# Designing a minibinder against AhpD

The target was the alkyl hydroperoxide reductase AhpD from Pseudomonadota.

Target sequence: MTQAARINDFYHAAPASLQAMIALSTSVKKSSLGIRLVELVNLRISQINGCGVCIDMHWRDLIKQGMDPRHVNAIGGWREAPPSFFSASERAALNWAEAANALPHQQPGDDDFAQLKAHFDDNQIIELSYGIAVIRGWNVINASLHNQIPEVPAPGF

Starting binder sequence: DRGEQLAAEIINHLMSGNISLGVDPEELADALSKADDPDYVYSHLQLAKELAAADPDMEEFAEEVEEIIELFKEEINN

Co-folded model of the target and the binder:
């Protein structure tokens, strides 16, 4: 491996914090957003932030849910993908997620929010905001500590 | 080591918010049993079980991990 994990026993080092982050991840996935939208946002934000283990995990989760692999592969270029790959609401969420993830360098704009508001109610917008915060938090944790992609995953993963 | 990476991957599924693994427990236990450090594997499986047990919506995940633990213990004792 070109980079070793910085902390050998990451999972046991702070169990209360780990449990709290897991609970938030679970809550977002159970929300009215639906698991496909959450995983699309998870994958896209992870790509932007360069979190390898996160990219691998969320890509596999989308495939396991039955998403066409060509559509999953297209998420990095979602703006140019055909309408059949990503719905208008999914495009609004991806646009918002990218804008929110650009902090501190840029602020999300009023036009970005207006697009989001056209597709989602207040509960969904807040759940999406927590989902973006959660995935970015996992990206910071996993990427900065070099948590590893398995070289050969188990069958069924 | 692959077995150790797979034990960590089980916890990563929890971190993603997944409520089930959806894997063949015999195949996974076999792969885990080949780890260089079976104590590492066992401690991570126990952690995964504890994390899943804290959430009533993860009953299936917890049951999957329990089965994997039992099969893992059988594999390393043979």
């Amino acid at each position: 491996m070109t980079q070793a994990a910085r902390i050998n026993d990451f999972y046991h080092a702070a169990p209360a914090s780990l449990q709290a982050m897991i609970a938030l991840s679970t809550s977002v996935k159970k929300s009215s957003l639906g698991i496909r939208l959450v995983e699309l946002v998870n994958l896209r934000i992870s790509q932007i932030n360069g979190c390898g283990v996160c990219i691998d995990m969320h890509w596999r989760d989308l495939i396991k849910q039955g998403m066409d692999p060509r559509h999953v592969n297209a998420i990095g270029g979602w703006r140019e993908a055909p309408p059949s790959f990503f719905s208008a609401s999914e495009r609004a969420a991806l646009n918002w997620a990218e804008a929110a993830n650009a902090l501190p360098h840029q602020q999300p704009g009023d036009d970005d929010f207006a697009q989001l508001k056209a597709h989602f109610d207040d509960n969904q917008i807040i759940e999406l905001s927590y989902g973006i915060a959660v995935i970015r938090g996992w990206n910071v944790i996993n990427a900065s500590l070099h948590n590893q992609i398995p070289e050969v995953p188990a069958p069924g993963f | 080591d692959r077995g150790e990476q797979l034990a960590a991957e089980i916890i990563n599924h929890l971190m993603s918010g997944n409520i089930s693994l959806g894997v063949d427990p015999e195949e996974l236990a076999d792969a885990l049993s080949k780890a260089d450090d079976p104590d590492y594997v066992y401690s991570h499986l126990q952690l995964a079980k504890e994390l899943a047990a804290a959430d009533p919506d993860m009953e299936e995940f917890a049951e999957e991990v329990e089965e994997i633990i039992e099969l893992f213990k059988e594999e390393i004792n043979n």

All structures and binding effects described here were predicted by computer rather than measured.

1. Ile10Ala/Leu47Ile greatly reduced predicted binding, so the starting design remained the parent. Binder Leu47 had rested against target Tyr11 and His12, while binder Ile10 only grazed target Phe157. The variant could not be placed reliably on the target, leaving no new contacts to examine and no way to divide the blame.

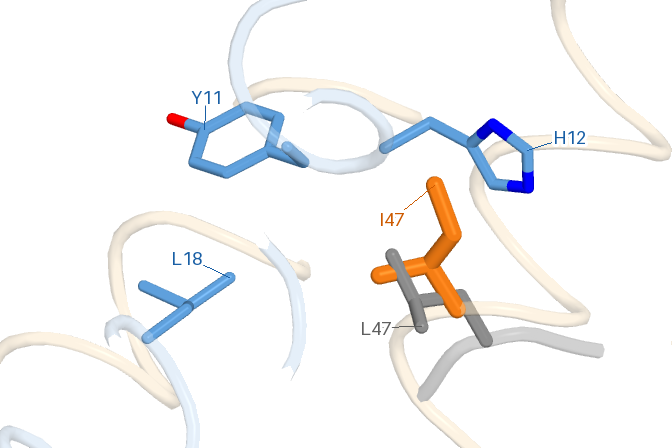
Leu47Ile near target Tyr11, His12 and Leu18, with the old side chain in gray, the new one in orange and target residues in blue. Here and below, any dashes link polar atoms that lie close in one sampled model; the description keeps to bonds found in a majority of the models.

2. Leu51Phe left predicted binding about unchanged and was not kept. In the binder's third helix, Leu51 lay against target Leu18, Gln19 and Ile22. The larger ring held these contacts and reached target Pro15, but the binder's first helix lost some packing with target Phe10 and Tyr11, which may have offset the gain.

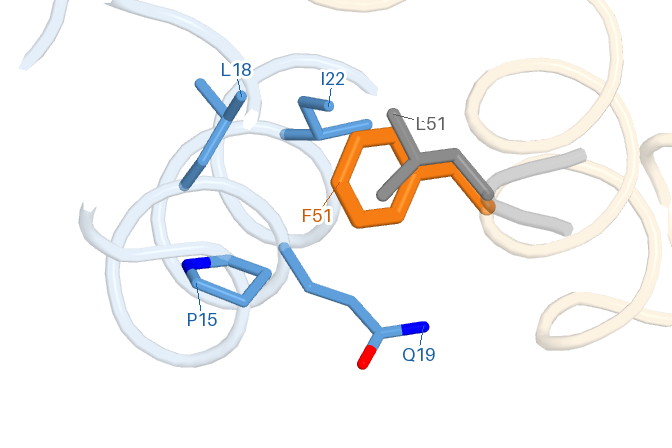
Leu51Phe beside target Pro15, Leu18, Gln19 and Ile22.

3. Arg2His was computed to be favorable, and this variant became the parent. Near the binder's N-terminus, arginine and histidine both leaned on Val152 in the target's C-terminal loop. The swap replaced a long, charged side chain with a compact ring, but the contacts did not explain the improvement.

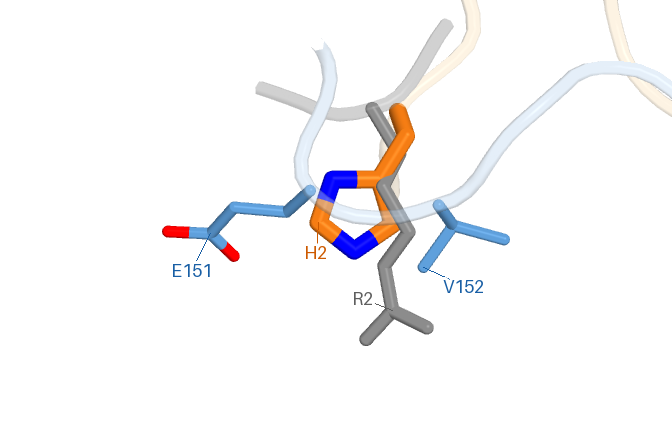
Arg2His next to target Glu151 and Val152.

4. With Asn18Val, the modelled interaction got much weaker, and the swap was dropped. From a binder loop, Asn18 had hydrogen-bonded to target Lys29 and Asp61. Valine's side chain cannot form such bonds and hardly reached either residue. Binder Ser16 also lost a hydrogen bond to target Lys29, suggesting that this charged patch needed a polar partner at binder position 18.

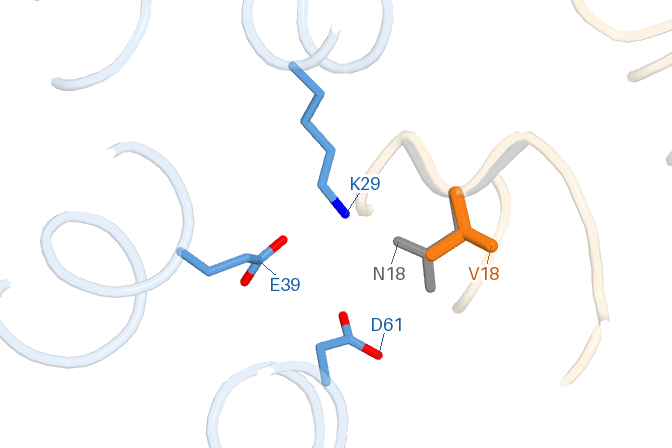
Asn18Val with target Lys29, Glu39 and Asp61.

5. His13Arg/Leu51Ala was predicted to be very harmful and was rejected. In the binder's first helix, His13 had touched target Met57 and Phe157. Arginine gave up the methionine and formed a salt bridge with target Asp61, but brought its positive charge close to target Arg60. Binder Ala51 made a backbone hydrogen bond to target Gln19 but lost all of leucine's packing. Repulsion, lost hydrophobic contact or both could have been responsible.

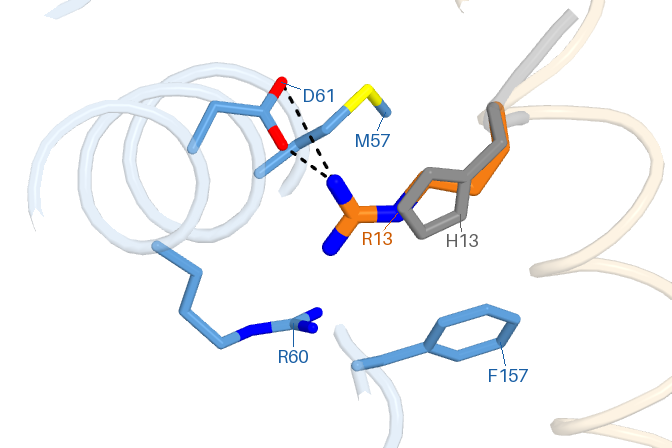
His13Arg among target Met57, Arg60, Asp61 and Phe157.

6. The predicted effect of Glu9Gln/Phe61Glu was strongly negative, so the parent stayed. Binder position 9, in the first helix, exchanged a salt bridge with target Arg60 for broader contact with the target loop between Pro150 and Ala154. Binder position 61 had no stable target contact before or after. A charge there may have disturbed the binder's own hydrophobic packing, though this variant did not separate the swaps.

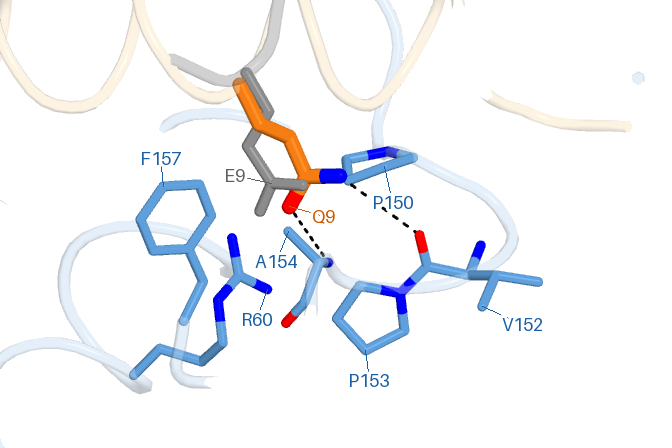
Glu9Gln with target Arg60 and loop residues including Pro150, Val152 and Ala154.

7. Leu51Phe, now on the parent carrying His2, was predicted to be harmless but brought no clear benefit, and leucine stayed. The ring again added target Pro15. Binder Asp55 gained a salt bridge with target Lys30, while binder Ala54 lost touch with target Gln19. The site seemed to accommodate extra bulk without rewarding it.

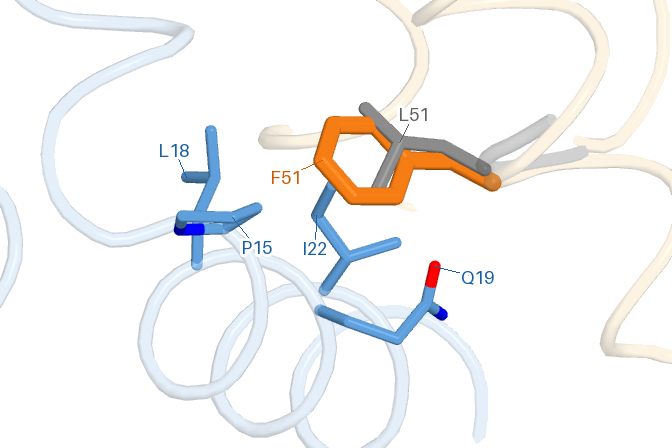
Leu51Phe facing target Pro15, Leu18, Gln19 and Ile22.

8. Leu47Met was computed to be unfavorable and was discarded. Leucine in the binder's third helix had spanned target Tyr11 and His12, whereas methionine held only His12. Both side chains are hydrophobic, so leucine's forked shape probably fitted this surface better than a flexible, unbranched chain.

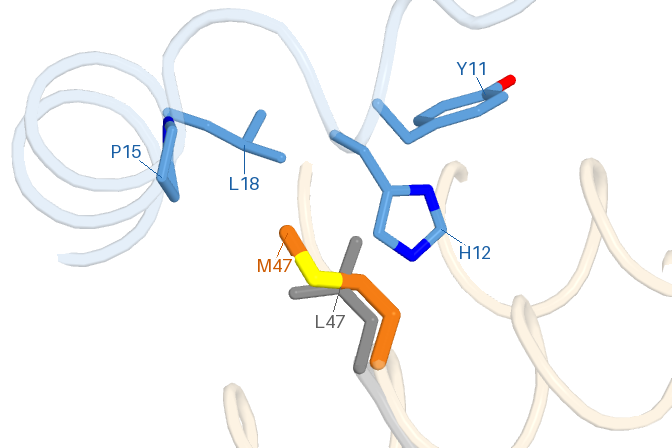
Leu47Met near target Tyr11, His12, Pro15 and Leu18.

9. Gln5Lys reduced predicted binding, leaving the parent in place. From the binder's first helix, Gln5 had lain against target Pro150 and hydrogen-bonded to the backbone of target Glu151. Lysine made no lasting contact. Although a positive charge might seem suited to a nearby glutamate, the partner here was its backbone, which the neutral amide apparently matched better.

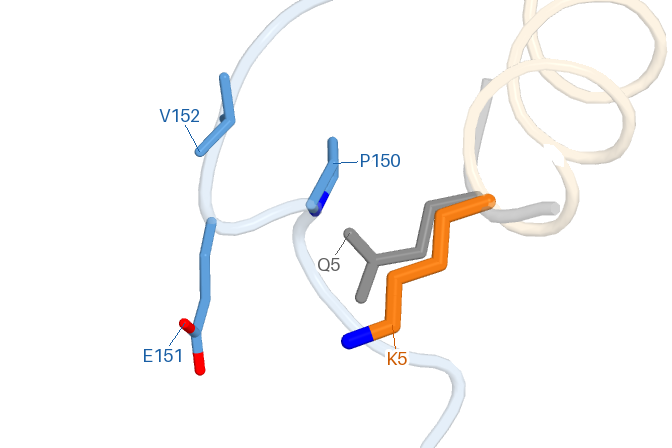
Gln5Lys alongside target Pro150, Glu151 and Val152.

10. Ile11Met/Ser16Gly weakened the modelled interaction and was not carried forward. Both swaps lay in the binder's first helix, where Met11 still touched target Tyr11. Binder Gly16 kept a backbone hydrogen bond to target Lys29 but lost serine's side-chain bonds to target Lys29 and Asp61, along with its packing against target Met57. Glycine may also have loosened the helix, but either swap could have contributed.

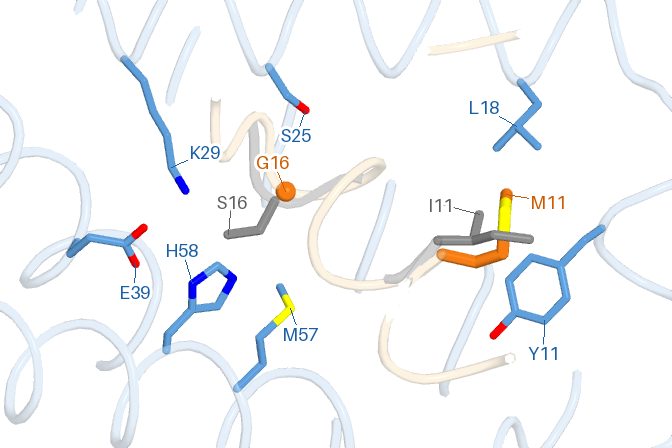
Ser16Gly and Ile11Met with target residues including Tyr11, Lys29 and Met57.

11. Predicted binding was essentially unchanged by Glu9Tyr/Val23Tyr, and neither swap was kept. Binder Tyr9 replaced the salt bridge to target Arg60 with a hydrogen bond and settled against target Met57, Arg60 and Pro150. In a binder loop, position 23 shifted from target Gly156 and Phe157 to Ala154. Binder His13 and Leu21 also lost target Phe157, so gains and losses may have balanced.

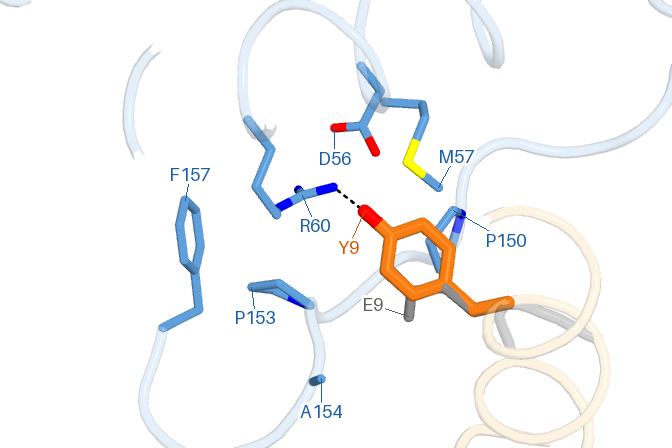
Glu9Tyr amid target residues including Met57, Arg60, Pro150 and Phe157.

12. Glu9Gln/Ser16Ala was predicted to be helpful and became the parent. Binder Gln9 gave up the salt bridge to target Arg60 and lay along target Pro150, Ala154 and Pro155. Binder Ala16 lost serine's side-chain hydrogen bonds but, unlike glycine, still touched target Met57, and alanine generally favors helices. Neither swap could be credited alone, although the result made Phe61Glu the likelier culprit in variant 6.

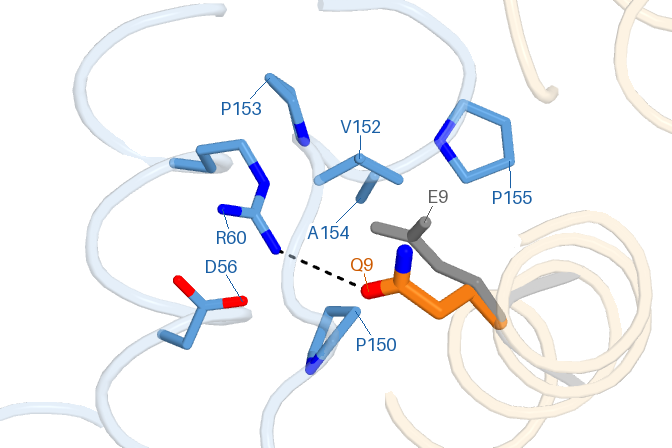
Glu9Gln near target residues including Arg60, Pro150, Ala154 and Pro155.

13. Ile11Val had a negative predicted effect, so isoleucine was retained. Both side chains contacted target Tyr11, leaving no obvious explanation in the contacts. Valine is one carbon smaller and may simply have covered the aromatic ring less snugly.

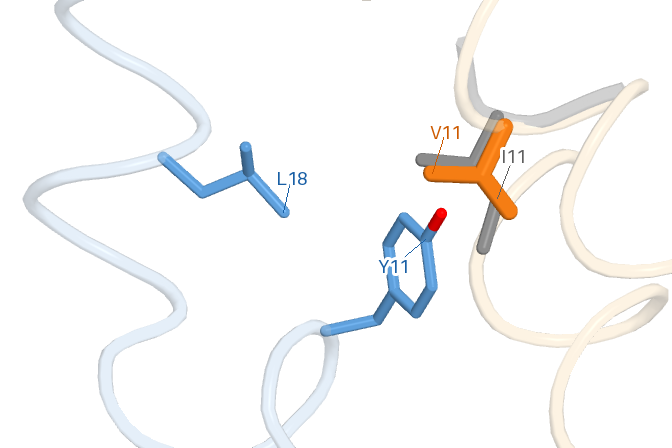
Ile11Val beside target Tyr11 and Leu18.

14. Ser43Lys was predicted to be harmful and was set aside. In the binder's third helix, lysine preserved the backbone hydrogen bond to target His12, added packing against it and formed a salt bridge with target Asp9. These apparent gains did not account for the outcome, though an exposed salt bridge often repays little of the cost of immobilizing a long side chain.

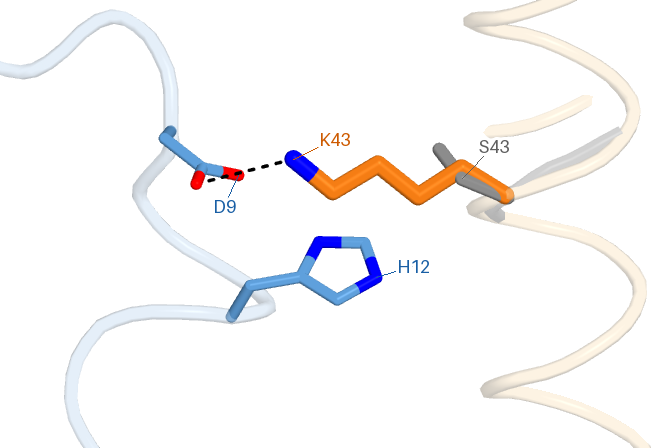
Ser43Lys with target Asp9 and His12.

15. Leu6Tyr improved predicted binding and joined the parent. Leucine in the binder's first helix had touched target Val152 and Pro155, while tyrosine stretched along Pro153, Ala154 and Pro155. Aromatic rings often sit well against prolines, a plausible reason for the gain. Binder Gln9 also acquired a hydrogen bond to the backbone of target Ala154, although some other binder residues lost contact with target Pro155.

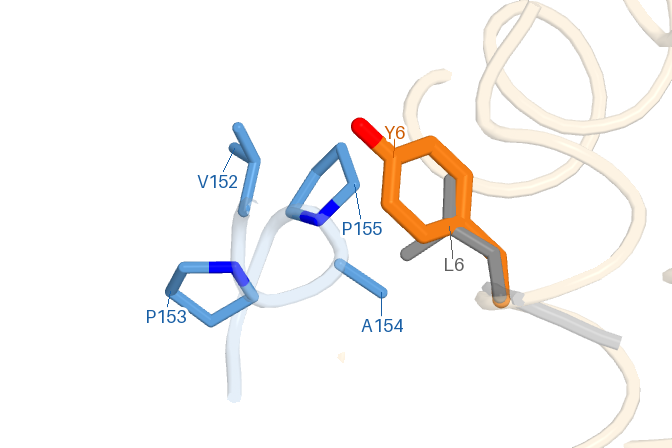
Leu6Tyr along target Val152, Pro153, Ala154 and Pro155.

16. Tyr6Glu/Met15Trp was computed to be highly unfavorable and was rejected. Binder Glu6 lost the contact with target Pro153. Late in the binder's first helix, Met15 had nestled among target Phe10, Tyr11, Leu18, Ile22 and Trp138. Tryptophan kept the backbone hydrogen bonds but traded target Phe10, Tyr11 and Leu18 for Val53 and Cys54. Its rigid bulk may have suited the pocket poorly, though its effect was not isolated.

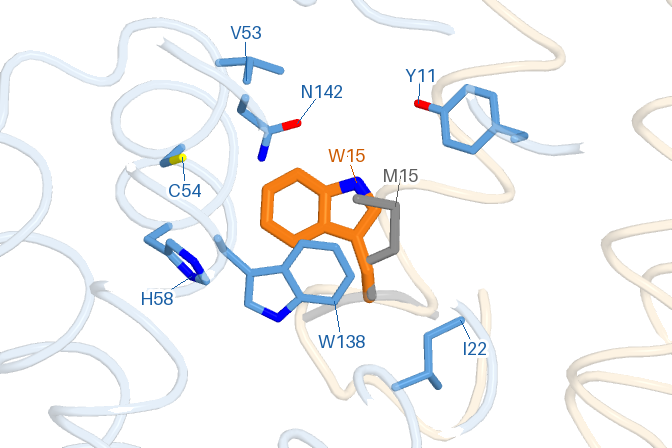
Met15Trp among target residues including Tyr11, Ile22, Val53, Cys54 and Trp138.

17. Tyr6Ala/Gln9Glu had a roughly neutral predicted effect, and the parent stood. Binder Ala6 only brushed target Ala154, giving up tyrosine's broad contact. Binder Glu9 restored the salt bridge with target Arg60 while keeping the hydrogen bond to the backbone of target Ala154, which may have compensated for the missing ring.

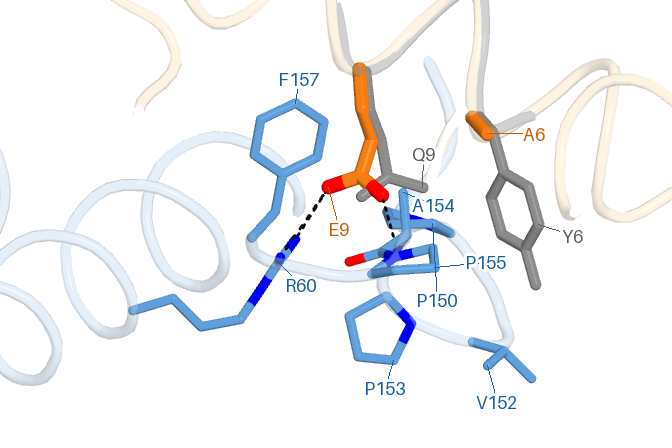
Gln9Glu and Tyr6Ala with target Arg60 and loop residues including Pro150, Ala154 and Phe157.

18. With Ala8Gln/Met58Leu, the modelled interaction got stronger, and both swaps entered the parent. In the binder's first helix, Gln8 touched target Tyr11 as alanine had. In a binder loop, Leu58 made less contact with target Thr26 than methionine had. Binder Tyr6 additionally reached target Val152, but the contacts did not clearly explain the gain or reveal which swap mattered.

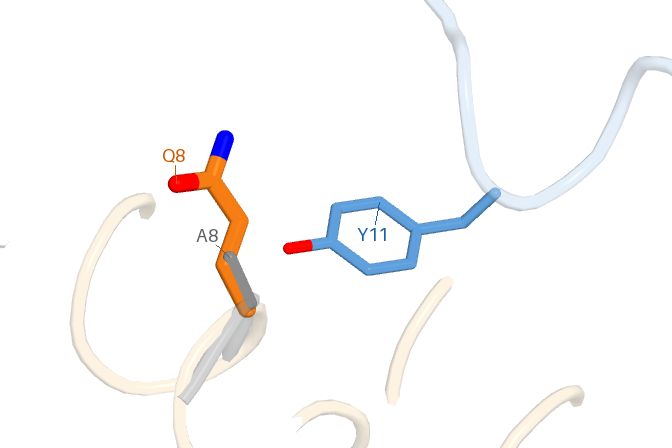
Ala8Gln next to target Tyr11.

19. Tyr6Ala/Gln9Phe reduced predicted binding and was not kept. Binder Ala6 again lost most of tyrosine's contact with the target loop. Binder Phe9 reached target Met57 and Arg60 but could not reproduce glutamine's hydrogen bonds to the backbone of target Val152 and Ala154. Comparison with variant 17 suggested that polar bonding at binder position 9 mattered, although the parents differed.

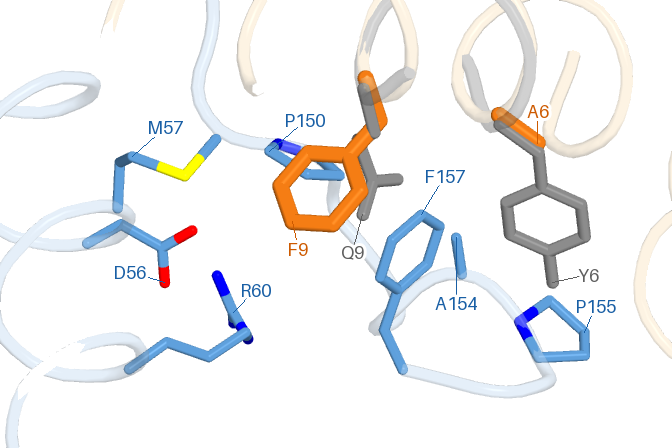
Gln9Phe and Tyr6Ala with target residues including Met57, Arg60, Ala154 and Phe157.

The best design was variant 18, which carried Arg2His/Leu6Tyr/Ala8Gln/Glu9Gln/Ser16Ala/Met58Leu relative to the start. Its predicted binding was greatly improved over the starting design, and its interface was modelled with confidence.

Final binder sequence: DHGEQYAQQIINHLMAGNISLGVDPEELADALSKADDPDYVYSHLQLAKELAAADPDLEEFAEEVEEIIELFKEEINN

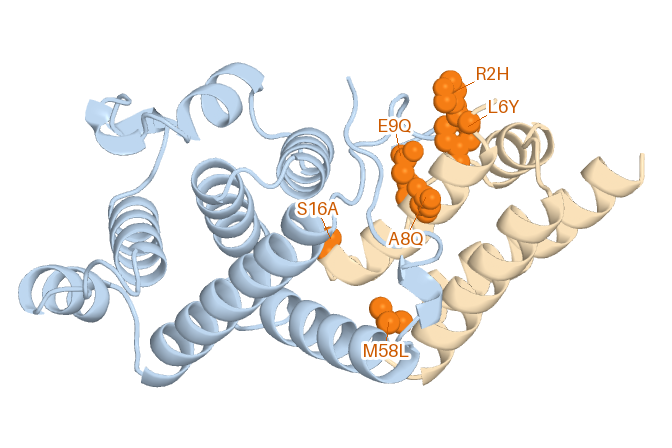
The whole final complex, with the target in pale blue, the binder in pale orange and side chains that differ from the start as orange spheres.

Along the target's proline-rich C-terminal loop, the predictions favored a first binder helix that combined rings with hydrogen bonds to the target backbone. That meant histidine at binder position 2, glutamine at 5, tyrosine at 6 and a polar side chain such as glutamine at 9.

On the target surface around Tyr11, His12, Leu18 and Ile22, they favored closely fitting hydrophobic binder residues: Ile11, Leu47, probably Met15, and leucine or phenylalanine at 51. Near target Lys29 and Asp61, they preferred polar Asn18 on the binder. Binder Ala16 was predicted to help alongside Gln9, as was Gln8 alongside Leu58, but their separate contributions remained unknown.

The models argued against shortening binder Ile11, replacing Leu47 with methionine, putting valine at 18 or placing lysine at 5 or 43. Paired swaps also cast doubt on phenylalanine at binder position 9, arginine at 13, tryptophan at 15, glycine at 16, alanine at 51 and a charge at 61. Overall, the predictions favored matching shape and well-placed hydrogen bonds over simply adding bulk or charge.